Side-chain replacements in a nanobody against RNA 2',3'-cyclic phosphodiesterase

The target was a bacterial RNA 2',3'-cyclic phosphodiesterase.

Target sequence: MEELIRTFIAVEISKSVRDQISRLEQHLRKEGAKVGWVRPENLHLTLKFLGNVQSVRIEDVVGATQDAVQGIKPFALFFSGLGAFPSLKRPRVIWIGVEEGAVSLGRIQKELEEKLFQRGFAREEREFSPHLTIGRVKSQKGIGGLVSKLEKTQFESEKMRVEQIVVMRSDLKPTGAVYTPLGVCQLV

Starting nanobody, numbered sequentially along the chain: QVQLQESGGGTVQPGGSLKLSCSAAPEIVKYIETMGWFRQAPGQEREFVAGIFWYSGITYYADSVKGRFTISRDNAMNAVYLQMNSVKAEDTAVYYCAADLIADMSTRADDYDYWGQGTQVTVSS

Here is the predicted structure of the unmutated complex.
């Protein structure tokens, strides 16, 4: 029987940047708002979410991803600035922006869309806007302290290098999401 | 003003069909990653029915409705639809449209950020 695998393609976040974001999350958590903060080990920058993919198609996904990064050399990635969707004043999703590396991420994402489409996967019909999700607000009750903190906090990461793009399996467990690499595509 | 608005609810015979619609306010559409349908029968918690990725059109379904219900979207009209076929008495519920701001295929109501007011579907016995 064909297994369906919840699949996405992402950039992994370095340990040092994960540690910085963990400290930021601890700082923001003190405001007491009901937020599902992303565990540091689950931090990643998603380039494309594929949904449920038949297990026999995973090697197509990995192959398309390898093709998409061809000719793109390793590059620096720098996270800066706190934001929220839809706004900092009524946050639902809290994220950190990408400053350096956004152009290279955009090139990879554009190639991913094309190579995956050529292999029969759905195309996303919007422009890529890279960001790193760090939390999901669960209630607007008592949100004022967090809103004030988000508006006043400045965040800049250490730079990290992007040397690979990973095709990931996502499994939801009672204790949270578990991610397992399905393929690693090196930038050269 | 209203962020998500359902329509199309009503009474349908077992084995029949019904199509629900949901429109999203323009000011929230650019933030939406996934639209979904949930339902709630009396005395029950809301349960996931179907979801669709707004920009790619990828769909996913609760096991109880697979093969009978189809979710679709019309990005030009800022709308999603739920085509309900081969309905059963157990499909009787208030159906809610919902929007998720994260592309994670969540089936948990707590992960959806915007909600409609609901539309009643009744399968007559």
């Amino acid at each position: 029987m064909e297994e369906l695998i919840r699949t996405f393609i992402a950039v992994e976040i370095s340990k040092s940047v994960r540690d910085q974001i963990s400290r930021l999350e601890q700082h923001l958590r003190k405001e007491g708002a009901k937020v599902g903060w992303v565990r540091p080990e689950n931090l990643h920058l998603t380039l494309k979410f594929l949904g449920n993919v038949q297990s026999v198609r995973i090697e197509d996904v990995v192959g398309a991803t390898q093709d998409a990064v061809q000719g793109i050399k390793p590059f620096a990635l720098f996270f800066s600035g706190l934001g929220a969707f839809p706004s900092l004043k009524r946050p639902r999703v809290i994220w950190i922006g990408v400053e350096e590396g956004a152009v290279s991420l955009g090139r990879i994402q554009k190639e991913l869309e094309e190579k995956l489409f050529q292999r029969g996967f759905a195309r996303e019909e919007r422009e890529f806007s890279p960001h790193l999700t760090i939390g999901r607000v669960k209630s607007q009750k008592g949100i004022g302290g967090l809103v004030s903190k988000l508006e006043k906090t400045q965040f800049e990461s250490e730079k990290m290098r992007v040397e690979q793009i990973v095709v990931m399996r996502s499994d939801l467990k009672p204790t949270g999401a578990v991610y397992t690499p399905l393929g690693v595509c090196q930038l050269v | 003003q209203v962020q998500l608005q359902e329509s199309g609810g009503g009474t349908v015979q077992p084995g029949g069909s019904l199509k629900l619609s949901c429109s999203a306010a323009p000011e929230i559409v650019k933030y939406i990653e996934t639209m979904g349908w949930f339902r709630q029968a009396p005395g029950q918690e809301r349960e996931f029915v179907a979801g669709i990725f707004w920009y790619s059109g990828i769909t996913y379904y609760a096991d109880s409705v697979k093969g009978r219900f189809t979710i679709s979207r019309d990005n030009a009209m800022n709308a999603v639809y739920l085509q309900m076929n081969s309905v059963k008495a157990e499909d009787t519920a208030v159906y809610y449209c919902a929007a998720d701001l994260i592309a994670d295929m969540s089936t948990r109501a707590d992960d959806y950020d915007y909600w409609g007011q609901g539309t009643q579907v009744t399968v007559s016995s």

All structures and binding effects described here were predicted by a model, and none should be taken as an experimental result.

1. M105G, in the binder's CDR3, gave a large predicted loss against the starting design, which remained the baseline. Met105 had rested against Arg6, Phe49, Gly51 and Asn52, all on strands of the target. With glycine, the model found no reliable binding arrangement. A long, flexible side chain can mold itself to an uneven surface, and removing it probably left this patch uncovered.

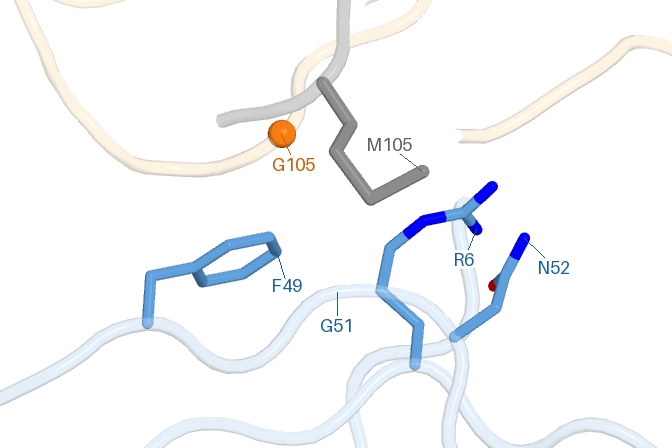
M105G is shown with the old side chain in gray, the new residue in orange, and target Arg6, Phe49, Gly51 and Asn52 in blue. Each close-up shows one of several predicted models, with close polar atoms joined by dashes; the description keeps to bonds found in a majority of the models.

2. The CDR1 replacement E33F was strongly disfavored by the calculation and was dropped. The binder's Glu33 had formed a salt bridge with target Arg126, while lying near the like charge of target Glu124. Phenylalanine removed both attraction and repulsion, and the complex became uncertain. This design alone could not separate the cost of lost charge from that of added bulk.

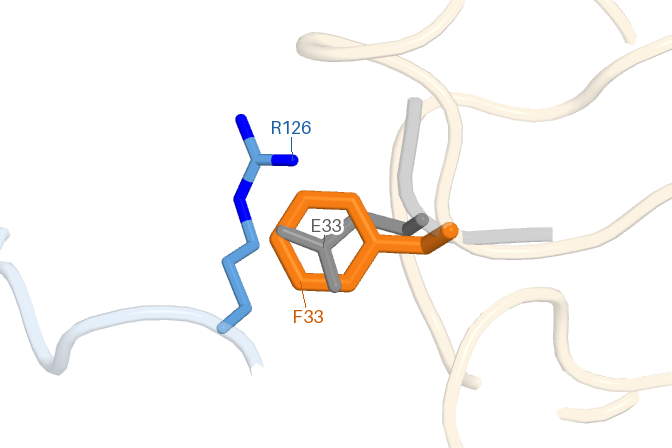
E33F is shown beside target Arg126.

3. With E33Q, the nanobody was much less likely to bind, by the model, and the baseline stood. Glutamine has nearly the shape of glutamate and can form hydrogen bonds, yet no dependable placement emerged. Taken with the phenylalanine result, this suggested that target Arg126 needed a negatively charged partner, even with target Glu124 nearby.

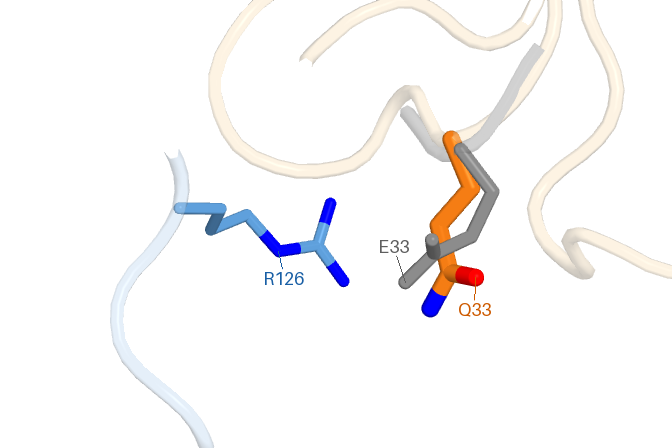
E33Q is shown with target Arg126.

4. I32V, also in CDR1, was superior by the score and became the baseline. The binder's Ile32 had made no persistent contact with the target, and valine, one carbon smaller, only grazed target Arg126. So faint a contact hardly explained the gain. The smaller side chain may have helped the loop settle around the neighboring Glu33.

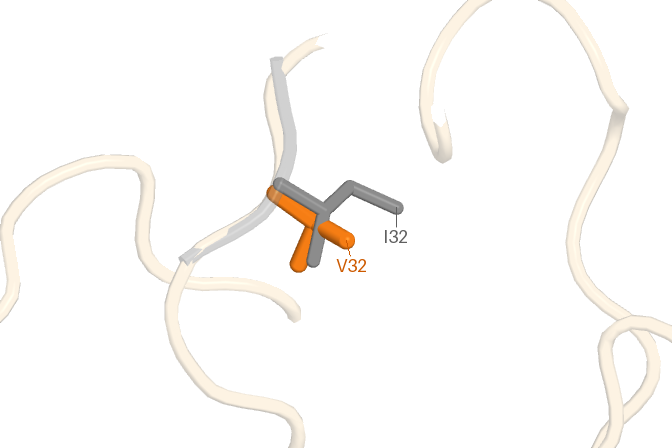
I32V is shown with no target residue close enough to be drawn.

5. R108Y in CDR3 left the score essentially unchanged and was not carried forward. The binder's Arg108 had been close to target Lys138, another positive charge, whereas tyrosine lay against target Leu172, Lys173 and Pro174. Exchanging an apparent repulsion for new packing brought no net benefit, which suggested that this position contributed little to recognition.

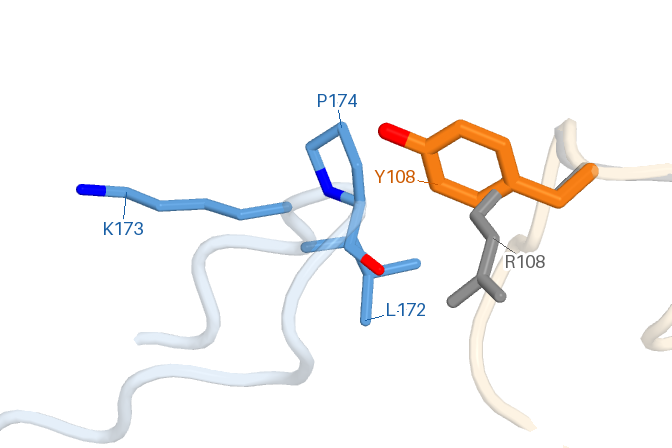
R108Y is shown with target Leu172, Lys173 and Pro174.

6. The calculation was indifferent to S56L in CDR2, so serine stayed. Ser56 had contacted Glu124 in a target loop. Leucine kept that contact and reached target Ala122, while the binder's Phe53 gained packing against target Gly51. The added contacts did not register as an improvement, perhaps because placing a hydrophobic group beside a carboxylate offset their value.

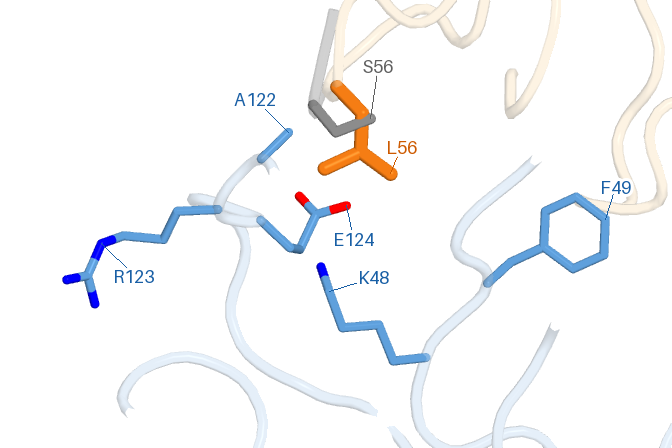
S56L is shown among target Lys48, Phe49, Ala122, Arg123 and Glu124.

7. D100V in CDR3 was far inferior by the score and was discarded. The binder's Asp100 had formed a salt bridge with Arg136 on a target strand, and the valine design could not be placed with confidence. Although the binder's Asp104, Asp111 and Asp113 had also paired with this arginine in the starting complex, they apparently could not compensate for a nonpolar side chain at position 100.

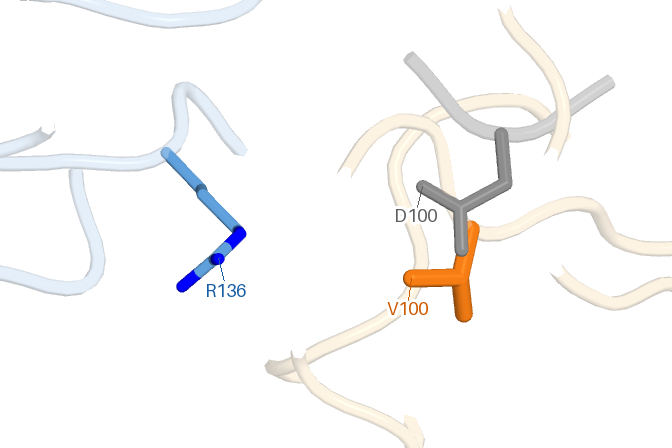
D100V is shown beside target Arg136.

8. E33Q, now made on the baseline containing Val32, again produced a large predicted loss. The binder's Glu33 had still been paired with target Arg126, and the neutral amide again gave no convincing complex. The need for the charge appeared to persist after the change next door, and glutamate was retained.

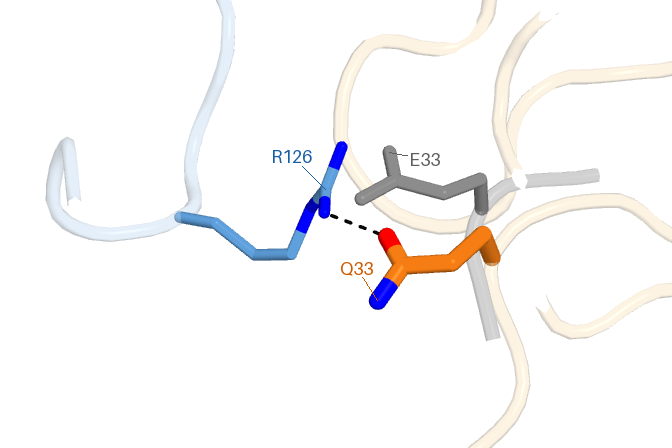
E33Q is shown in the Val32 design with target Arg126.

9. M105Y made the design much less likely to bind, by the model, and was not kept. In this baseline, the binder's Met105 had lain against target Arg6, Gly51 and Asn52, but tyrosine yielded no trustworthy arrangement. Its rigid ring probably could not follow the surface as methionine did. Since glycine had also fared badly, the site seemed to require a particular size and shape.

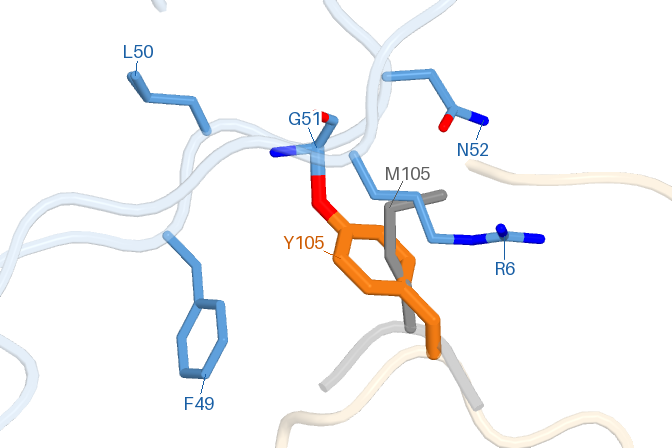
M105Y is shown with target Arg6, Phe49, Leu50, Gly51 and Asn52.

10. A103T in CDR3 brought neither a predicted gain nor a loss of note, and alanine remained. Both the old and the new side chain sat against target Phe49. The position evidently had room for a small branched residue, but threonine's added hydroxyl and methyl groups found no new partner.

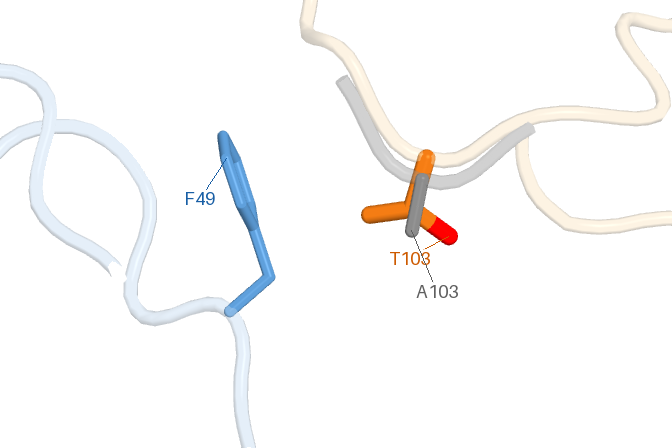
A103T is shown beside target Phe49.

11. D104M was heavily disfavored by the calculation, leaving the baseline in place. Asp104, in the binder's CDR3, had formed a salt bridge with target Arg136, and with methionine the binding mode was unresolved. As at position 100, a hydrophobic side chain seemed a poor substitute for a carboxylate facing this positive charge.

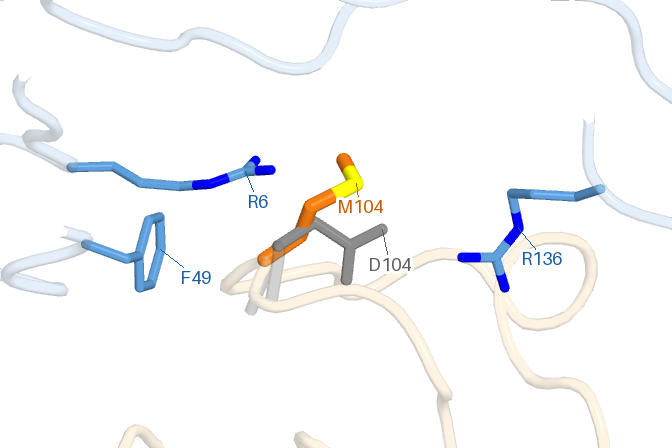
D104M is shown with target Arg6, Phe49 and Arg136.

12. The CDR2 replacement I58T was far inferior by the score and was set aside. The binder's Ile58 had nestled against target Leu50 and Ala122, a nonpolar patch shared between a strand and a loop. Threonine keeps the branching but is shorter and polar, and it gave no reliable complex. The likely cost was the loss of hydrophobic cover over that patch.

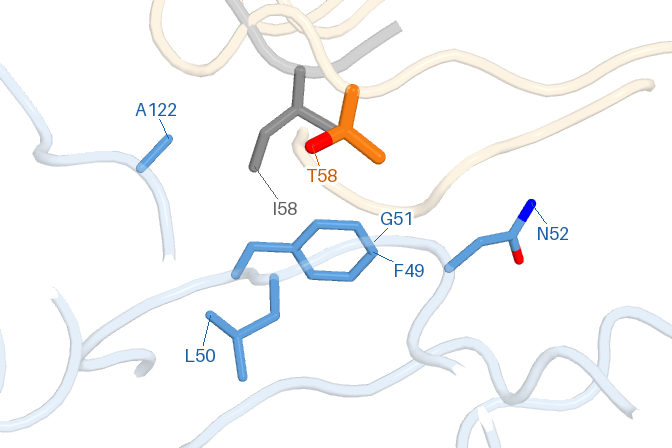
I58T is shown with target Phe49, Leu50, Gly51, Asn52 and Ala122.

13. Y55N, also in CDR2, gave a predicted loss and was not adopted. The binder's Tyr55 had leaned on target Arg126 and made a backbone-to-backbone hydrogen bond with target Glu125. Asparagine could in principle make the same backbone bond, yet the model could not settle on a placement. This pointed to the aromatic ring, whose broad face suits an arginine side chain, as the useful feature.

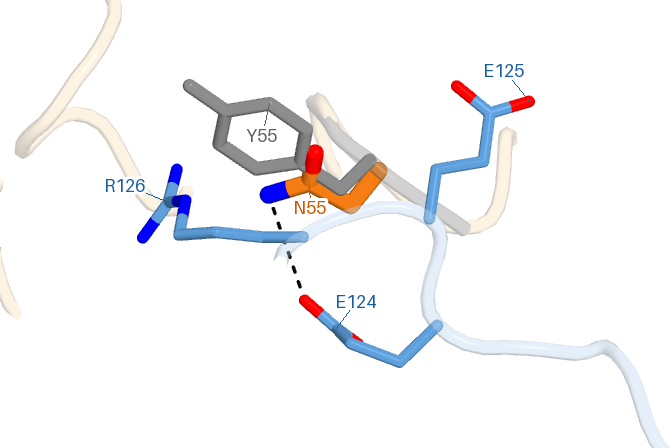
Y55N is shown with target Glu124, Glu125 and Arg126.

14. With A103P, the design was much less likely to bind, by the model, and the baseline was unchanged. The binder's Ala103 had touched target Phe49, while proline left no credible complex to inspect. Because threonine had been tolerated, size was an unlikely cause. Proline restricts the backbone and lacks an amide hydrogen, so it may have distorted this stretch of CDR3.

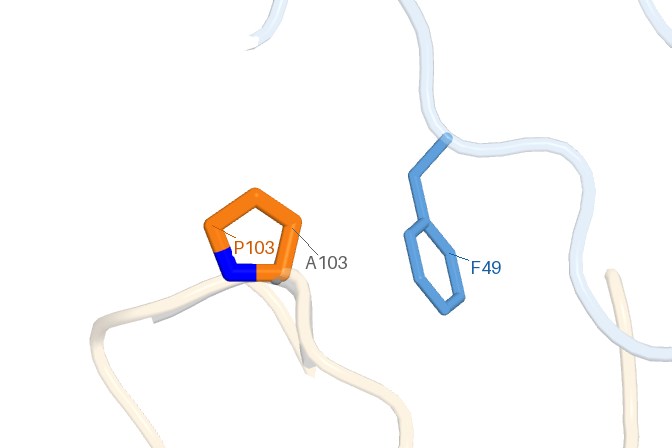
A103P is shown beside target Phe49.

15. A103L was favored by the calculation and joined I32V in the baseline. Like alanine, leucine packed against target Phe49. Elsewhere, the binder's Phe53 gained contact with target Gly51, and its Leu101 lost contact with target Phe85. A larger nonpolar side chain plausibly covered the Phe49 ring better, without threonine's polarity or proline's backbone constraint.

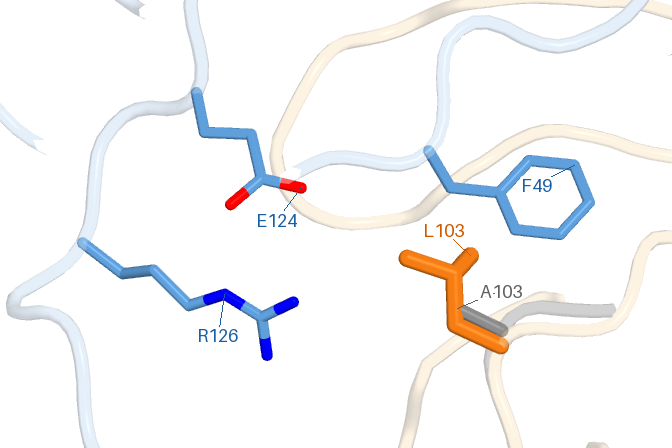
A103L is shown with target Phe49, Glu124 and Arg126.

16. D104W caused a large predicted loss and was rejected. The binder's Asp104 had made a backbone hydrogen bond to target Arg6 as well as its salt bridge with target Arg136. The tryptophan design had no well-defined position on the target. Its bulk may have interfered, but flexible methionine had also done poorly, making the missing charge the simplest shared explanation.

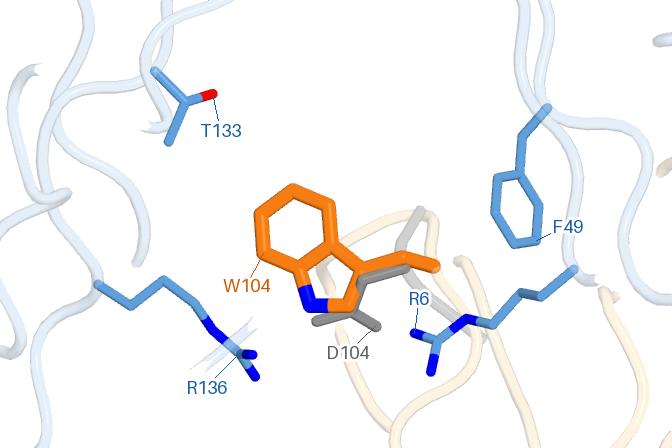
D104W is shown with target Arg6, Phe49, Thr133 and Arg136.

17. T34E in CDR1 made the nanobody more likely to bind, by the model, and was added to the baseline. Neither threonine nor glutamate held a steady contact with the target. The binder's Tyr55 gained packing against target Glu124 but lost its backbone bond with target Glu125. The binder's Leu101 regained target Phe85, and its Ser56 lost contact with target Glu124. These mixed shifts did not clearly explain the gain, which may have reflected loop positioning or longer-range attraction to the target's arginines.

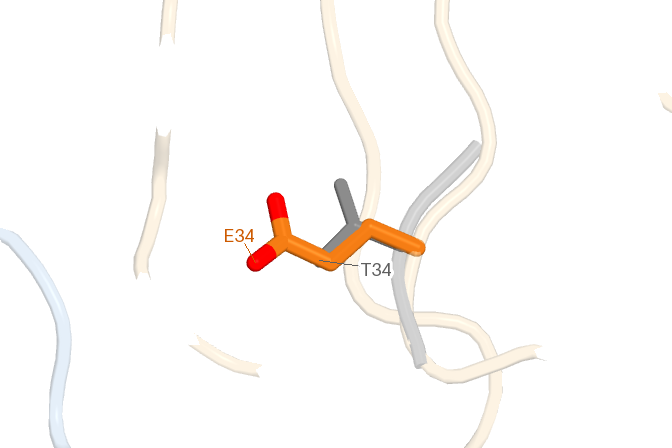
T34E is shown with no target residue near enough to be drawn.

18. L103P was inferior by the score, and leucine was kept. This time a complex could be modelled with proline, which only brushed target Phe49 where leucine had packed against it. The binder's Phe53 also lost its contact with target Gly51. Proline had thus been disfavored on two baselines, consistent with a position that benefited from nonpolar reach and an unconstrained backbone.

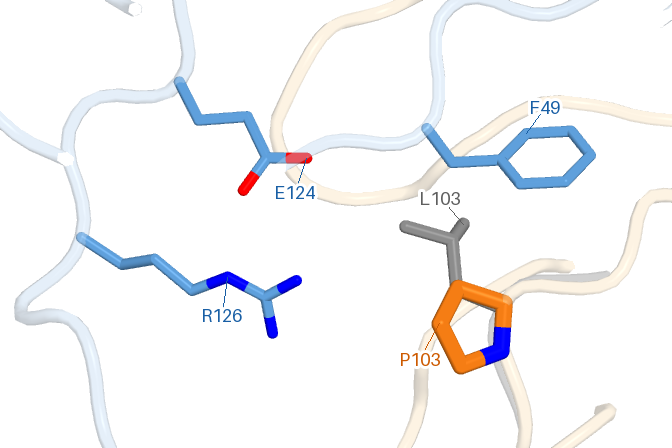
L103P is shown with target Phe49, Glu124 and Arg126.

The best design carried I32V+T34E+A103L. It was far superior to the starting nanobody by the score, and its interface was predicted with confidence.

Final sequence: QVQLQESGGGTVQPGGSLKLSCSAAPEIVKYVEEMGWFRQAPGQEREFVAGIFWYSGITYYADSVKGRFTISRDNAMNAVYLQMNSVKAEDTAVYYCAADLILDMSTRADDYDYWGQGTQVTVSS

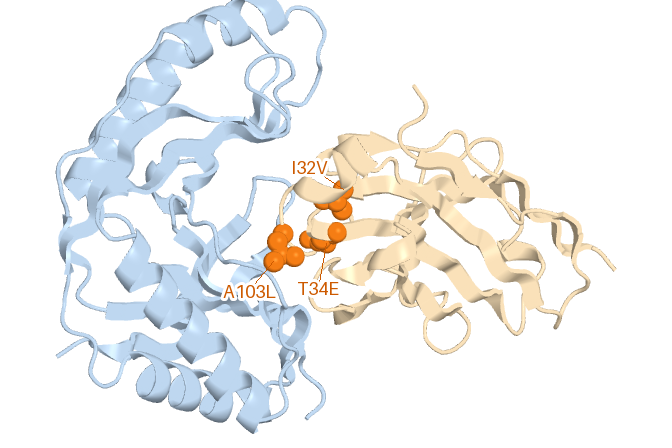
The whole final complex is shown with the target in pale blue, the binder in pale orange, and side chains that differ from the start as orange spheres.

The predictions favored a binder that met the target's arginines with acidic side chains. Binder Glu33 paired with target Arg126, and binder Asp100 and Asp104 with target Arg136, and every uncharged replacement tried at these positions brought a large predicted loss. Binder Asp111 and Asp113 also bridged to target Arg136, while binder Tyr31, Leu101 and Ile102 between them covered target Phe85, Pro86 and Val93, although none of these positions was varied.

Around the charged pairs, the calculation preferred well-fitted packing groups on the binder: flexible methionine at 105 over target Arg6, Phe49, Gly51 and Asn52, hydrophobic isoleucine at 58 by target Ala122, an aromatic ring at 55 against target Arg126, and leucine at 103 on target Phe49. It also favored Val32 and Glu34 in CDR1, despite their having little or no direct contact, whereas extra packing from positions 56 and 108 earned nothing. By these predictions, the changes to avoid were neutralizing the binder's salt-bridging acids, putting smaller polar residues at 55 or 58, exchanging Met105 for a tiny or a bulky aromatic residue, and placing proline at 103.